The surface that the nanobody covered on its target, a DUF5629 domain-containing protein from Pseudomonas saxonica, was made mostly of β-strands and their adjoining loops, with aromatic and aliphatic side chains lying among charged ones. Nothing was measured at the bench: the structures and the effects of the mutations were all computed predictions.

Target sequence: MSESNQTLRATLETSDMVVIDGLYAFDFSMDEKGLFIIAMEGRVEKRWNFTAAQIEAAVFNDQLQSWLLNGDAGEHRLVCSNAFTGNNNDEESEVADEA

Starting nanobody: DVQLVESGGGLVQPGGSLRLSCAASGDGSLIYIYGWYRQAPGKQRELVATISKSGITRYADSVKGRFTISRDNAKNTVYLQMNSLRPEDTAVYYCNAGQKEGNRISDIYWGQGTLVTVSS

Computed backbone of the complex, before any changes:
């Protein structure tokens, strides 16, 4: 039946923050072509690019409470979070999360 | 090229407040996003908060509800208001700034840091 929050794409559209492999994102953006994430590991810039196909293949792991996403360099864990509850409902909150 | 200078660090008692500032000079009109990071002795530098040019703020869980990031675009300055400070907030605080080229962050600039010590 309905699968309103089963996909990583839908989840990312409502996420405020993304944590990839334990690293808080400095910035992330998503469009129809893919997902780009940049984070700092200490002083080192880490950058990830995931294709639309890789995003669509992601699965949510209930035990880890995170998305498992396979990229070119292997599997990554994404935690998508919402910093605030309530009325995130516009273009400015396209990266809001869903709990 | 962008240069960042932090200020406002110091010694404060637990429960106190401090406001950090980070002034950007050079080509600051191209800054897309500012961030605050901190590094405690023996630890890696970690994200505290970010603010985009459209004003979207994001926080690490450890500081939500206590810290507030803001920016003044006319002054090319980012601020971090730190309330309810705890000894575990003791660290060197660094600001950074990211420029965007196309749809990607192209360059990231760092300040030299300002020390915050929370101790009684």
């Amino acid at each position: 039946m309905s699968e309103s929050n089963q996909t990583l794409r839908a989840t990312l559209e409502t996420s405020d923050m993304v944590v990839i492999d334990g690293l808080y994102a400095f910035d992330f953006s998503m469009d129809e072509k893919g997902l780009f994430i940049i984070a700092m590991e200490g002083r080192v810039e880490k950058r990830w690019n995931f294709t639309a196909a890789q995003i669509e293949a992601a699965v949510f792991n209930d035990q880890l409470q995170s998305w498992l996403l396979n990229g070119d360099a292997g599997e990554h864990r994404l935690v998508c979070s919402n910093a605030f509850t309530g009325n995130n409902n516009d273009e400015e909150s396209e990266v809001a999360d869903e709990a | 090229d962008v240069q960042l200078v932090e200020s406002g660090g110091g010694l404060v008692q637990p429960g106190g407040s401090l406001r950090l500032s980070c002034a950007a000079s050079g080509d600051g009109s191209l800054i897309y996003i500012y961030g605050w990071y901190r590094q405690a002795p023996g630890k890696q530098r970690e994200l505290v908060a970010t603010i985009s040019k459209s004003g979207i703020t994001r926080y690490a869980d450890s500081v939500k509800g206590r810290f507030t990031i803001s920016r003044d675009n006319a002054k090319n300055t980012v601020y971090l208001q730190m309330n309810s400070l705890r000894p575990e907030d003791t660290a060197v605080y660094y600001c950074n700034a990211g420029q965007k080229e196309g749809n990607r962050i192209s360059d990231i600039y760092w300040g030299q840091g300002t020390l915050v010590t929370v101790s009684s």

In the starting model, binder residues I33, Y37, T50, N96 and I108 surrounded target F26. The binder's framework lay against target Y24, M40, G42 and R43, its CDR2 reached target D16, and its CDR3 ran past target F36, I38 and R47. Numbering is sequential along each chain and follows no antibody scheme. All mutations were in the binder, each made on the best design up to that point, which I call the baseline.

The first design was G35T, at a CDR1 glycine that only grazed target F26. With G35T, the binder was predicted to bind far less tightly, and the model could not place it with confidence. The branched threonine side chain probably had no room so close to the phenylalanine.

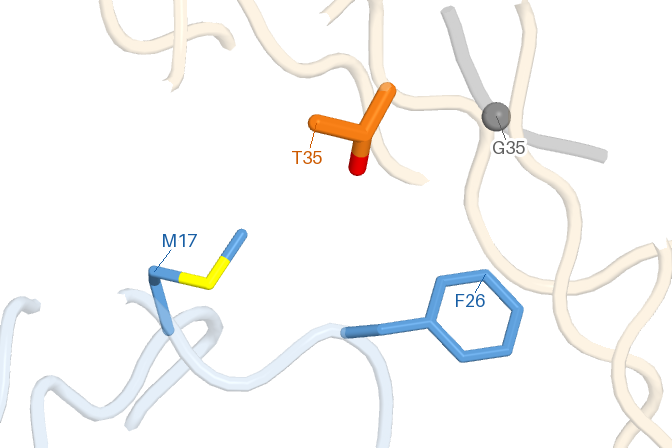
G35T near target M17 and F26, with the old side chain in gray, the new one in orange and target residues in blue. Only one of the repeated predictions is pictured each time, with dashes for its possible hydrogen bonds; some don't hold up in repeat predictions, and the text doesn't count them.

Y32H/R58W/R104S changed all three CDRs. Y32 had brushed target D27, while R58 had formed a salt bridge with that aspartate, hydrogen-bonded to the backbone of target D16 and rested on target D16 and M17. R104 had lain against target F36 and hydrogen-bonded to target N49. After these mutations, the binder was expected to hold on far more loosely than the baseline. No reliable pose emerged. Losing both arginines' contacts may have mattered, but the effects could not be separated.

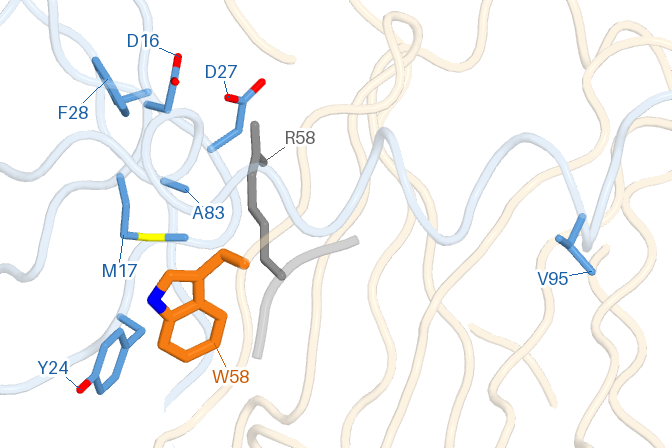
R58W among target residues including D16, M17, D27 and F28.

Next came I56R/S106E/I108H. I56 in CDR2 had no lasting contact, whereas in CDR3 S106 skimmed target R47 and I108 sat against target F26 and E45. Modelled with the target, this variant seemed a much weaker binder and had no well-defined pose. A polar histidine may have been a poor neighbour for target F26, although either of the new charges could also have been responsible.

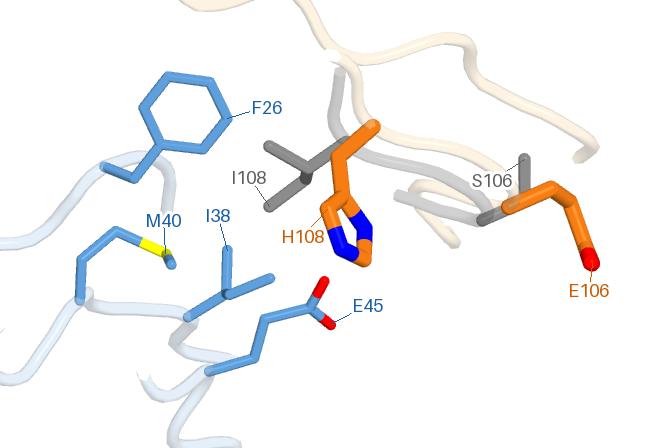
I108H and S106E laid onto the baseline pose, with target F26, I38, M40 and E45.

I31V shortened a CDR1 residue that made no consistent contact with the target. Predicted binding after I31V was better than that of the baseline, and the mutation was carried forward. The valine had no steady partner either, and elsewhere binder R58 lost its packing against target M17. The contacts did not explain the gain.

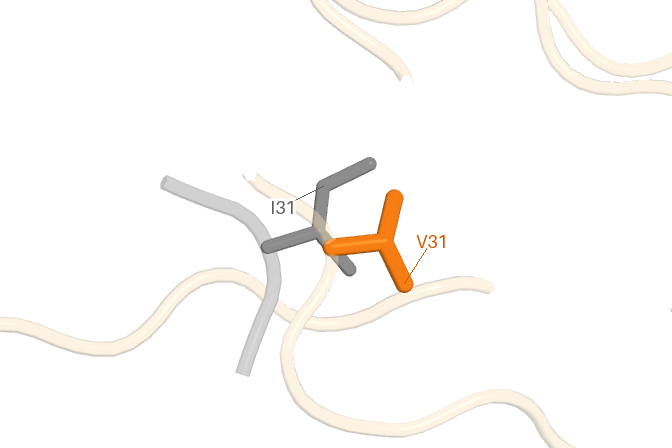
I31V, with no target residue near enough to be drawn.

R58A/K100Y/I105V followed. In the baseline, R58 still had its salt bridge to target D27 and its hydrogen bond to the backbone of target D16, and it leaned on target D16 and F28. In CDR3, K100 had no regular partner, while I105 lay on target D27 and I38 and hydrogen-bonded through its backbone to target R47. With these mutations, the modelled binder appeared to bind more tightly, and it became the baseline.

A58 now rested on target D16 and M17, and Y100 hydrogen-bonded to target D27. V105 kept the isoleucine's contacts and added target F26. Elsewhere, binder N103 gained a backbone hydrogen bond to target S29, binder Q44 regained its packing against target G42, and binder D61 regained a hydrogen bond to target Y24, while binder I108 lost a contact with target M40. The tyrosine may have replaced the arginine as the aspartate's partner while the valine let CDR3 settle closer, but no mutation could be credited alone.

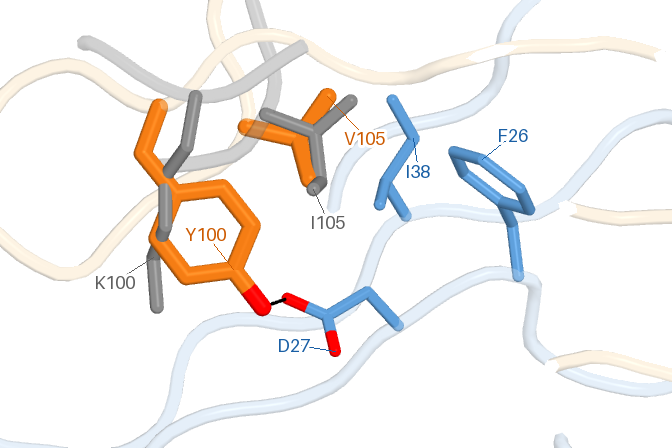
I105V and K100Y with target F26, D27 and I38.

A97S added a hydroxyl at the base of CDR3, where the alanine made only marginal contact with target F26. After A97S, the binder's predicted hold was far looser than the baseline's, and its placement was uncertain. So slight a contact hardly accounted for this; perhaps the polar group disturbed the packing that supported the loop.

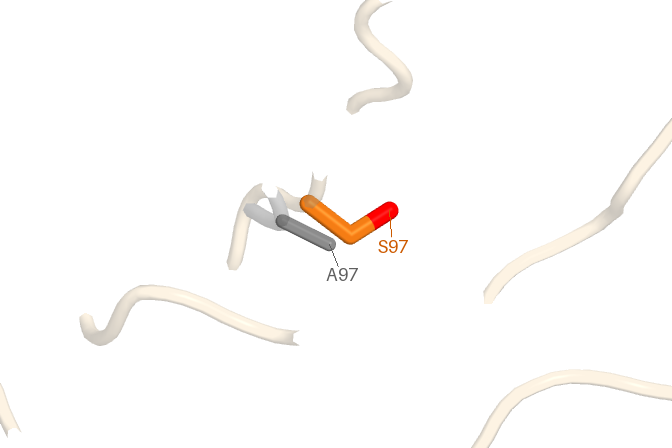
A97S laid onto the baseline pose, with no target residue close enough to show.

In T57R/A58P/N96D, the CDR2 residues replaced were T57, which grazed target D16, and A58, which sat on target D16 and M17. N96 in CDR3 had packed against target F26. The modelled variant was seemingly a far weaker binder, with no dependable pose. Proline could have distorted the CDR2 backbone, and a carboxylate would be costly to bury against a phenyl ring, but neither was tested separately.

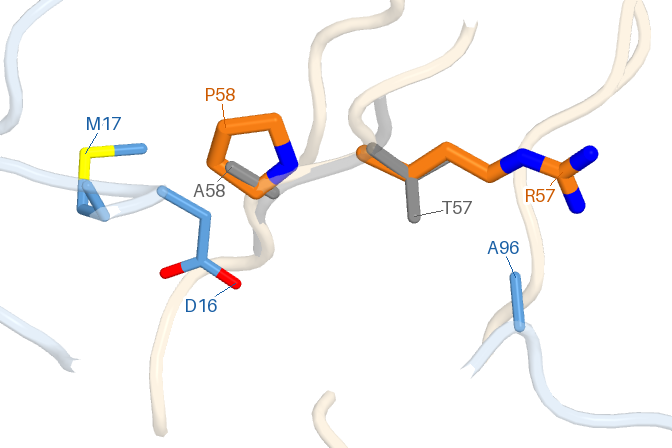
A58P and T57R overlaid on the baseline pose near target D16 and M17.

V105Y put an aromatic ring where the valine had nestled among target F26, D27 and I38, its backbone bonded to target R47. Computed binding after V105Y was far worse than that of the baseline, and no convincing complex formed. A site that had accepted isoleucine and valine was probably too confined for tyrosine.

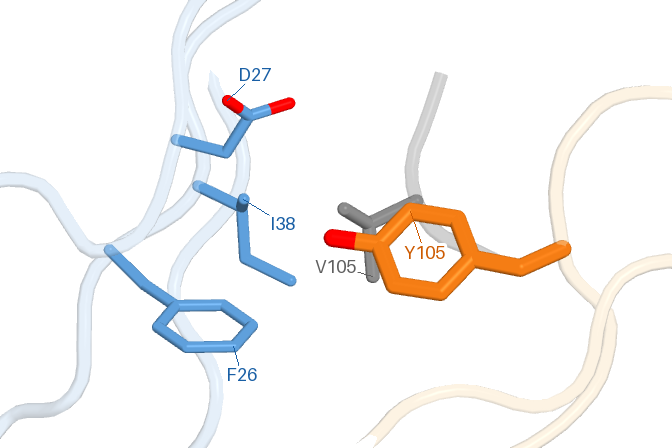
V105Y laid onto the baseline pose, with target F26, D27 and I38.

Y34F/I56R/V105F replaced the same valine along with two peripheral residues: Y34 in CDR1, which brushed target F26, and I56, which by now brushed target D16. With these mutations, the binder was predicted to bind much less tightly and could not be positioned reliably. This fitted the idea that a ring was too bulky at position 105, though the other mutations may have contributed.

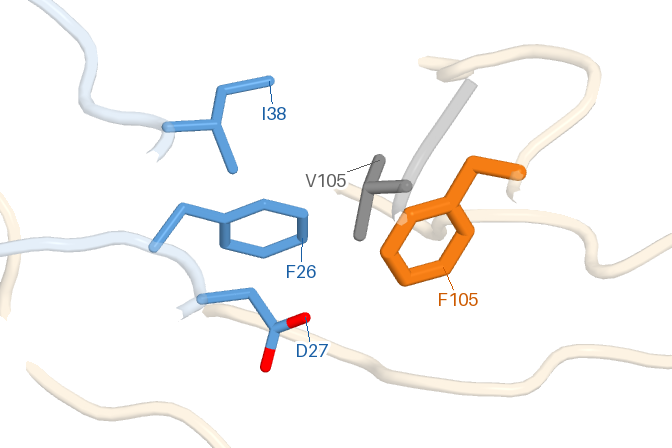
V105F superimposed on the baseline pose beside target F26, D27 and I38.

S106W changed the next CDR3 residue, a serine that in the baseline made a backbone hydrogen bond to target R47. After S106W, the binder was expected to hold on much more loosely than the baseline, and its pose was unresolved. Tryptophan can make the same backbone bond, so I suspect that its bulk kept the loop from lying along the target strand.

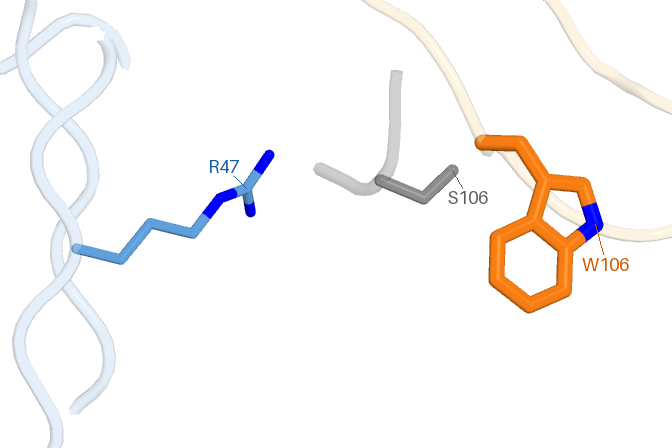
S106W laid onto the baseline pose next to target R47.

V105R brought a positive charge to the valine's place against target F26, D27 and I38. In the model, this variant seemed a far weaker binder and found no settled position. A salt bridge with target D27 was conceivable, but a long, charged side chain probably suited the snug, largely nonpolar site poorly.

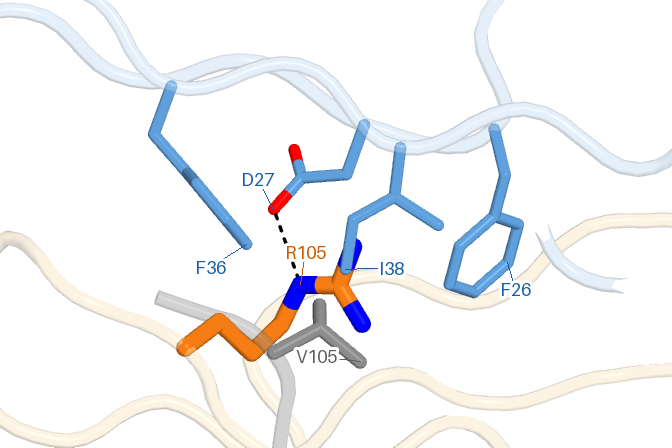
V105R with target F26, D27, F36 and I38.

G98L gave a side chain to a CDR3 glycine in glancing contact with target F26. Predicted binding after G98L was far worse than the baseline's, with no trustworthy pose to inspect. Leucine ordinarily packs well with phenylalanine, so the likelier problem was a lack of space or a backbone shape that needed glycine.

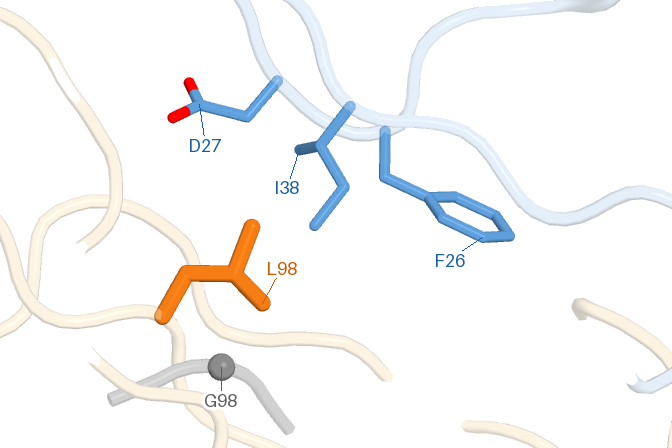
G98L with target F26, D27 and I38.

G35R returned to the CDR1 glycine at the fringe of target F26. With G35R, the modelled binder appeared to bind far less tightly and lacked a clear pose. Threonine and arginine differ greatly in size and charge, so their shared outcome suggested that there was little room for a side chain here.

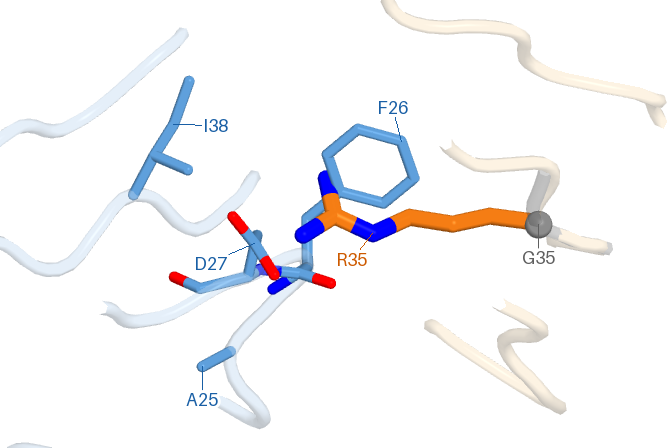
G35R overlaid on the baseline pose, with target A25, F26, D27 and I38.

G98Y placed a ring on the CDR3 glycine that skirted target F26. After G98Y, the predicted hold on the target was far looser than the baseline's, and the complex was poorly defined. As with leucine, crowding or a change in loop shape seemed the likely cause.

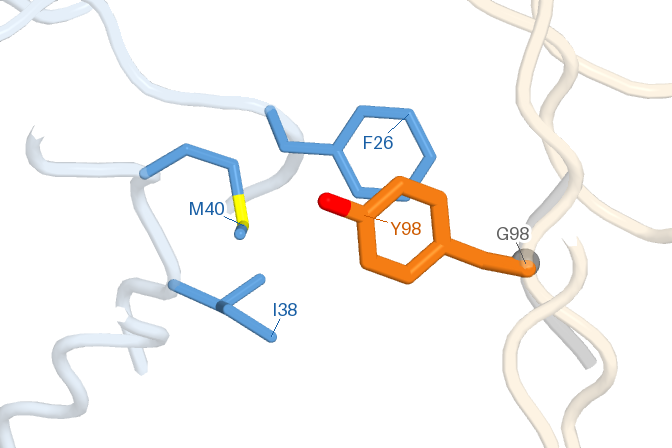
G98Y laid onto the baseline pose, with target F26, I38 and M40.

T57A trimmed the CDR2 threonine that lightly touched target D16. Modelled in the complex, the T57A variant was seemingly a stronger binder, and it became the baseline. The alanine touched target D16 just as lightly, so the contacts offered no reason for the improvement.

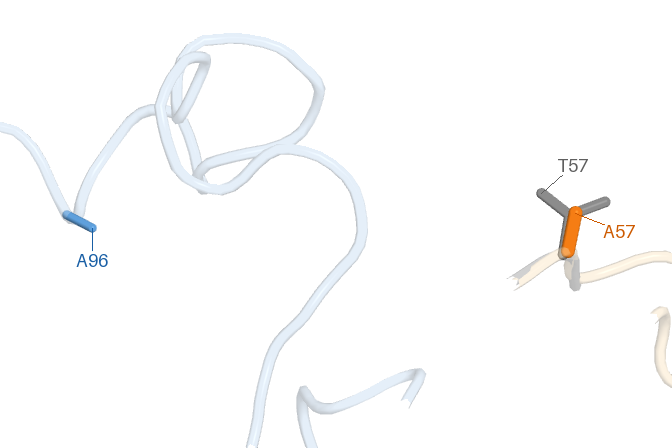
T57A with target A96.

Q99I/S106D/I108V lay entirely in CDR3. Q99 had no persistent contact, S106 made its backbone hydrogen bond to target R47, and I108 lay against target F26, I38 and E45. Computed binding after these mutations was far worse than that of the baseline, with no reliable pose. Valine may have underfilled the isoleucine's place, and any attraction between the new aspartate and target R47 apparently did not compensate, but the cause was not isolated.

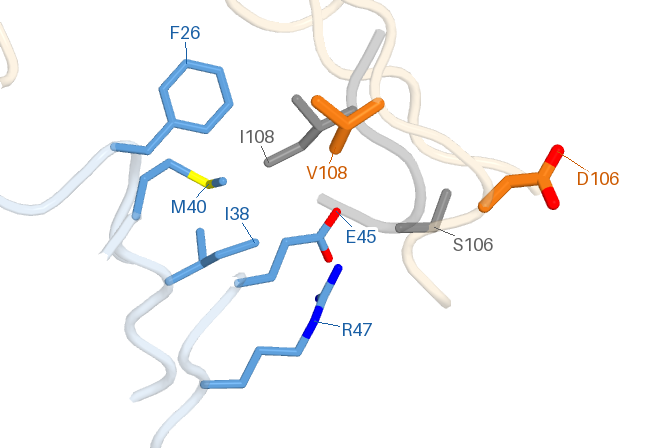
I108V and S106D superimposed on the baseline pose, with target F26, I38, M40, E45 and R47.

A58M/A97V/I108L exchanged only nonpolar residues. A58 had rested on target D16 and M17, A97 had grazed target F26, and I108 had covered target F26, I38 and E45. With these mutations, the binder was predicted to bind much less tightly, and its position was again uncertain. Size and shape probably mattered more than hydrophobicity, although any of the three could have been at fault.

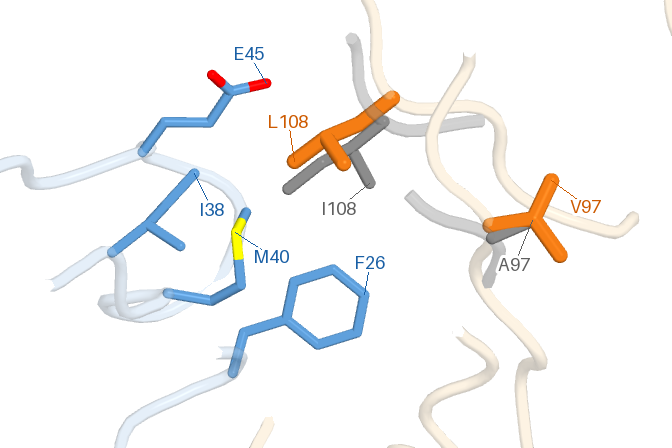
I108L and A97V laid onto the baseline pose, with target F26, I38, M40 and E45.

Y100H replaced the CDR3 tyrosine that both hydrogen-bonded to target D27 and packed against it. After Y100H, the binder was expected to hold on more loosely than the baseline. Histidine kept the hydrogen bond but lost the packing, which suggested that the larger ring contributed something beyond its polar contact.

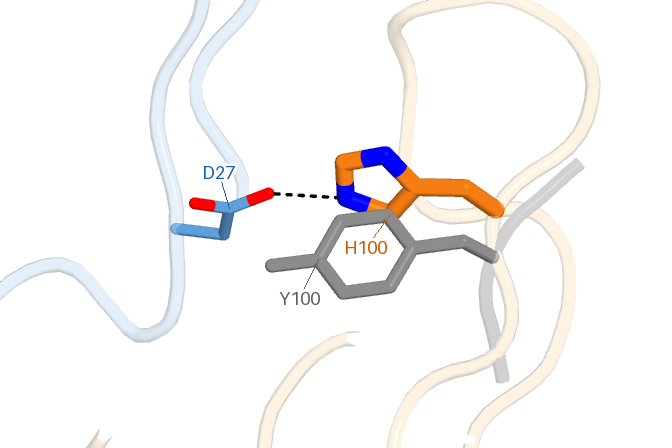
Y100H beside target D27.

The best design overall was I31V/T57A/R58A/K100Y/I105V. It was predicted to bind far better than the starting nanobody, and its interface was modelled with confidence.

Final sequence: DVQLVESGGGLVQPGGSLRLSCAASGDGSLVYIYGWYRQAPGKQRELVATISKSGIAAYADSVKGRFTISRDNAKNTVYLQMNSLRPEDTAVYYCNAGQYEGNRVSDIYWGQGTLVTVSS

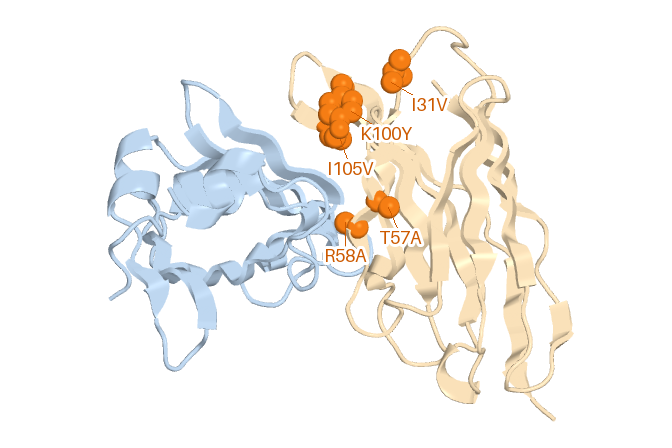
The whole final complex, with the target in pale blue, the binder in pale orange and the side chains that differ from the start as orange spheres.

The predictions favored a binder that fitted closely around target F26, using I33, Y37, T50, N96, V105 and I108. The framework supplied much of the remaining interface, with binder L47, A60 and D61 at target Y24, and binder Y37 and W110 at target M40. CDR3 made backbone hydrogen bonds to target S29 and R47, while binder R104 engaged target F36 and N49. Many of these binder positions were never varied, so their preferences remained unknown.

Where side chains were compared, the predictions favored a compact aliphatic residue at binder position 105, tyrosine over histidine at 100, glycine at 35 and 98, alanine at 97 and serine at 106. Alanine at 58 and isoleucine at 108 were supported only by combined mutations, and valine at 31 and alanine at 57 helped for no visible reason. The changes to avoid, on these models, were added bulk at the small residues bordering target F26, a ring or a long charged side chain at 105, and a large residue at 106.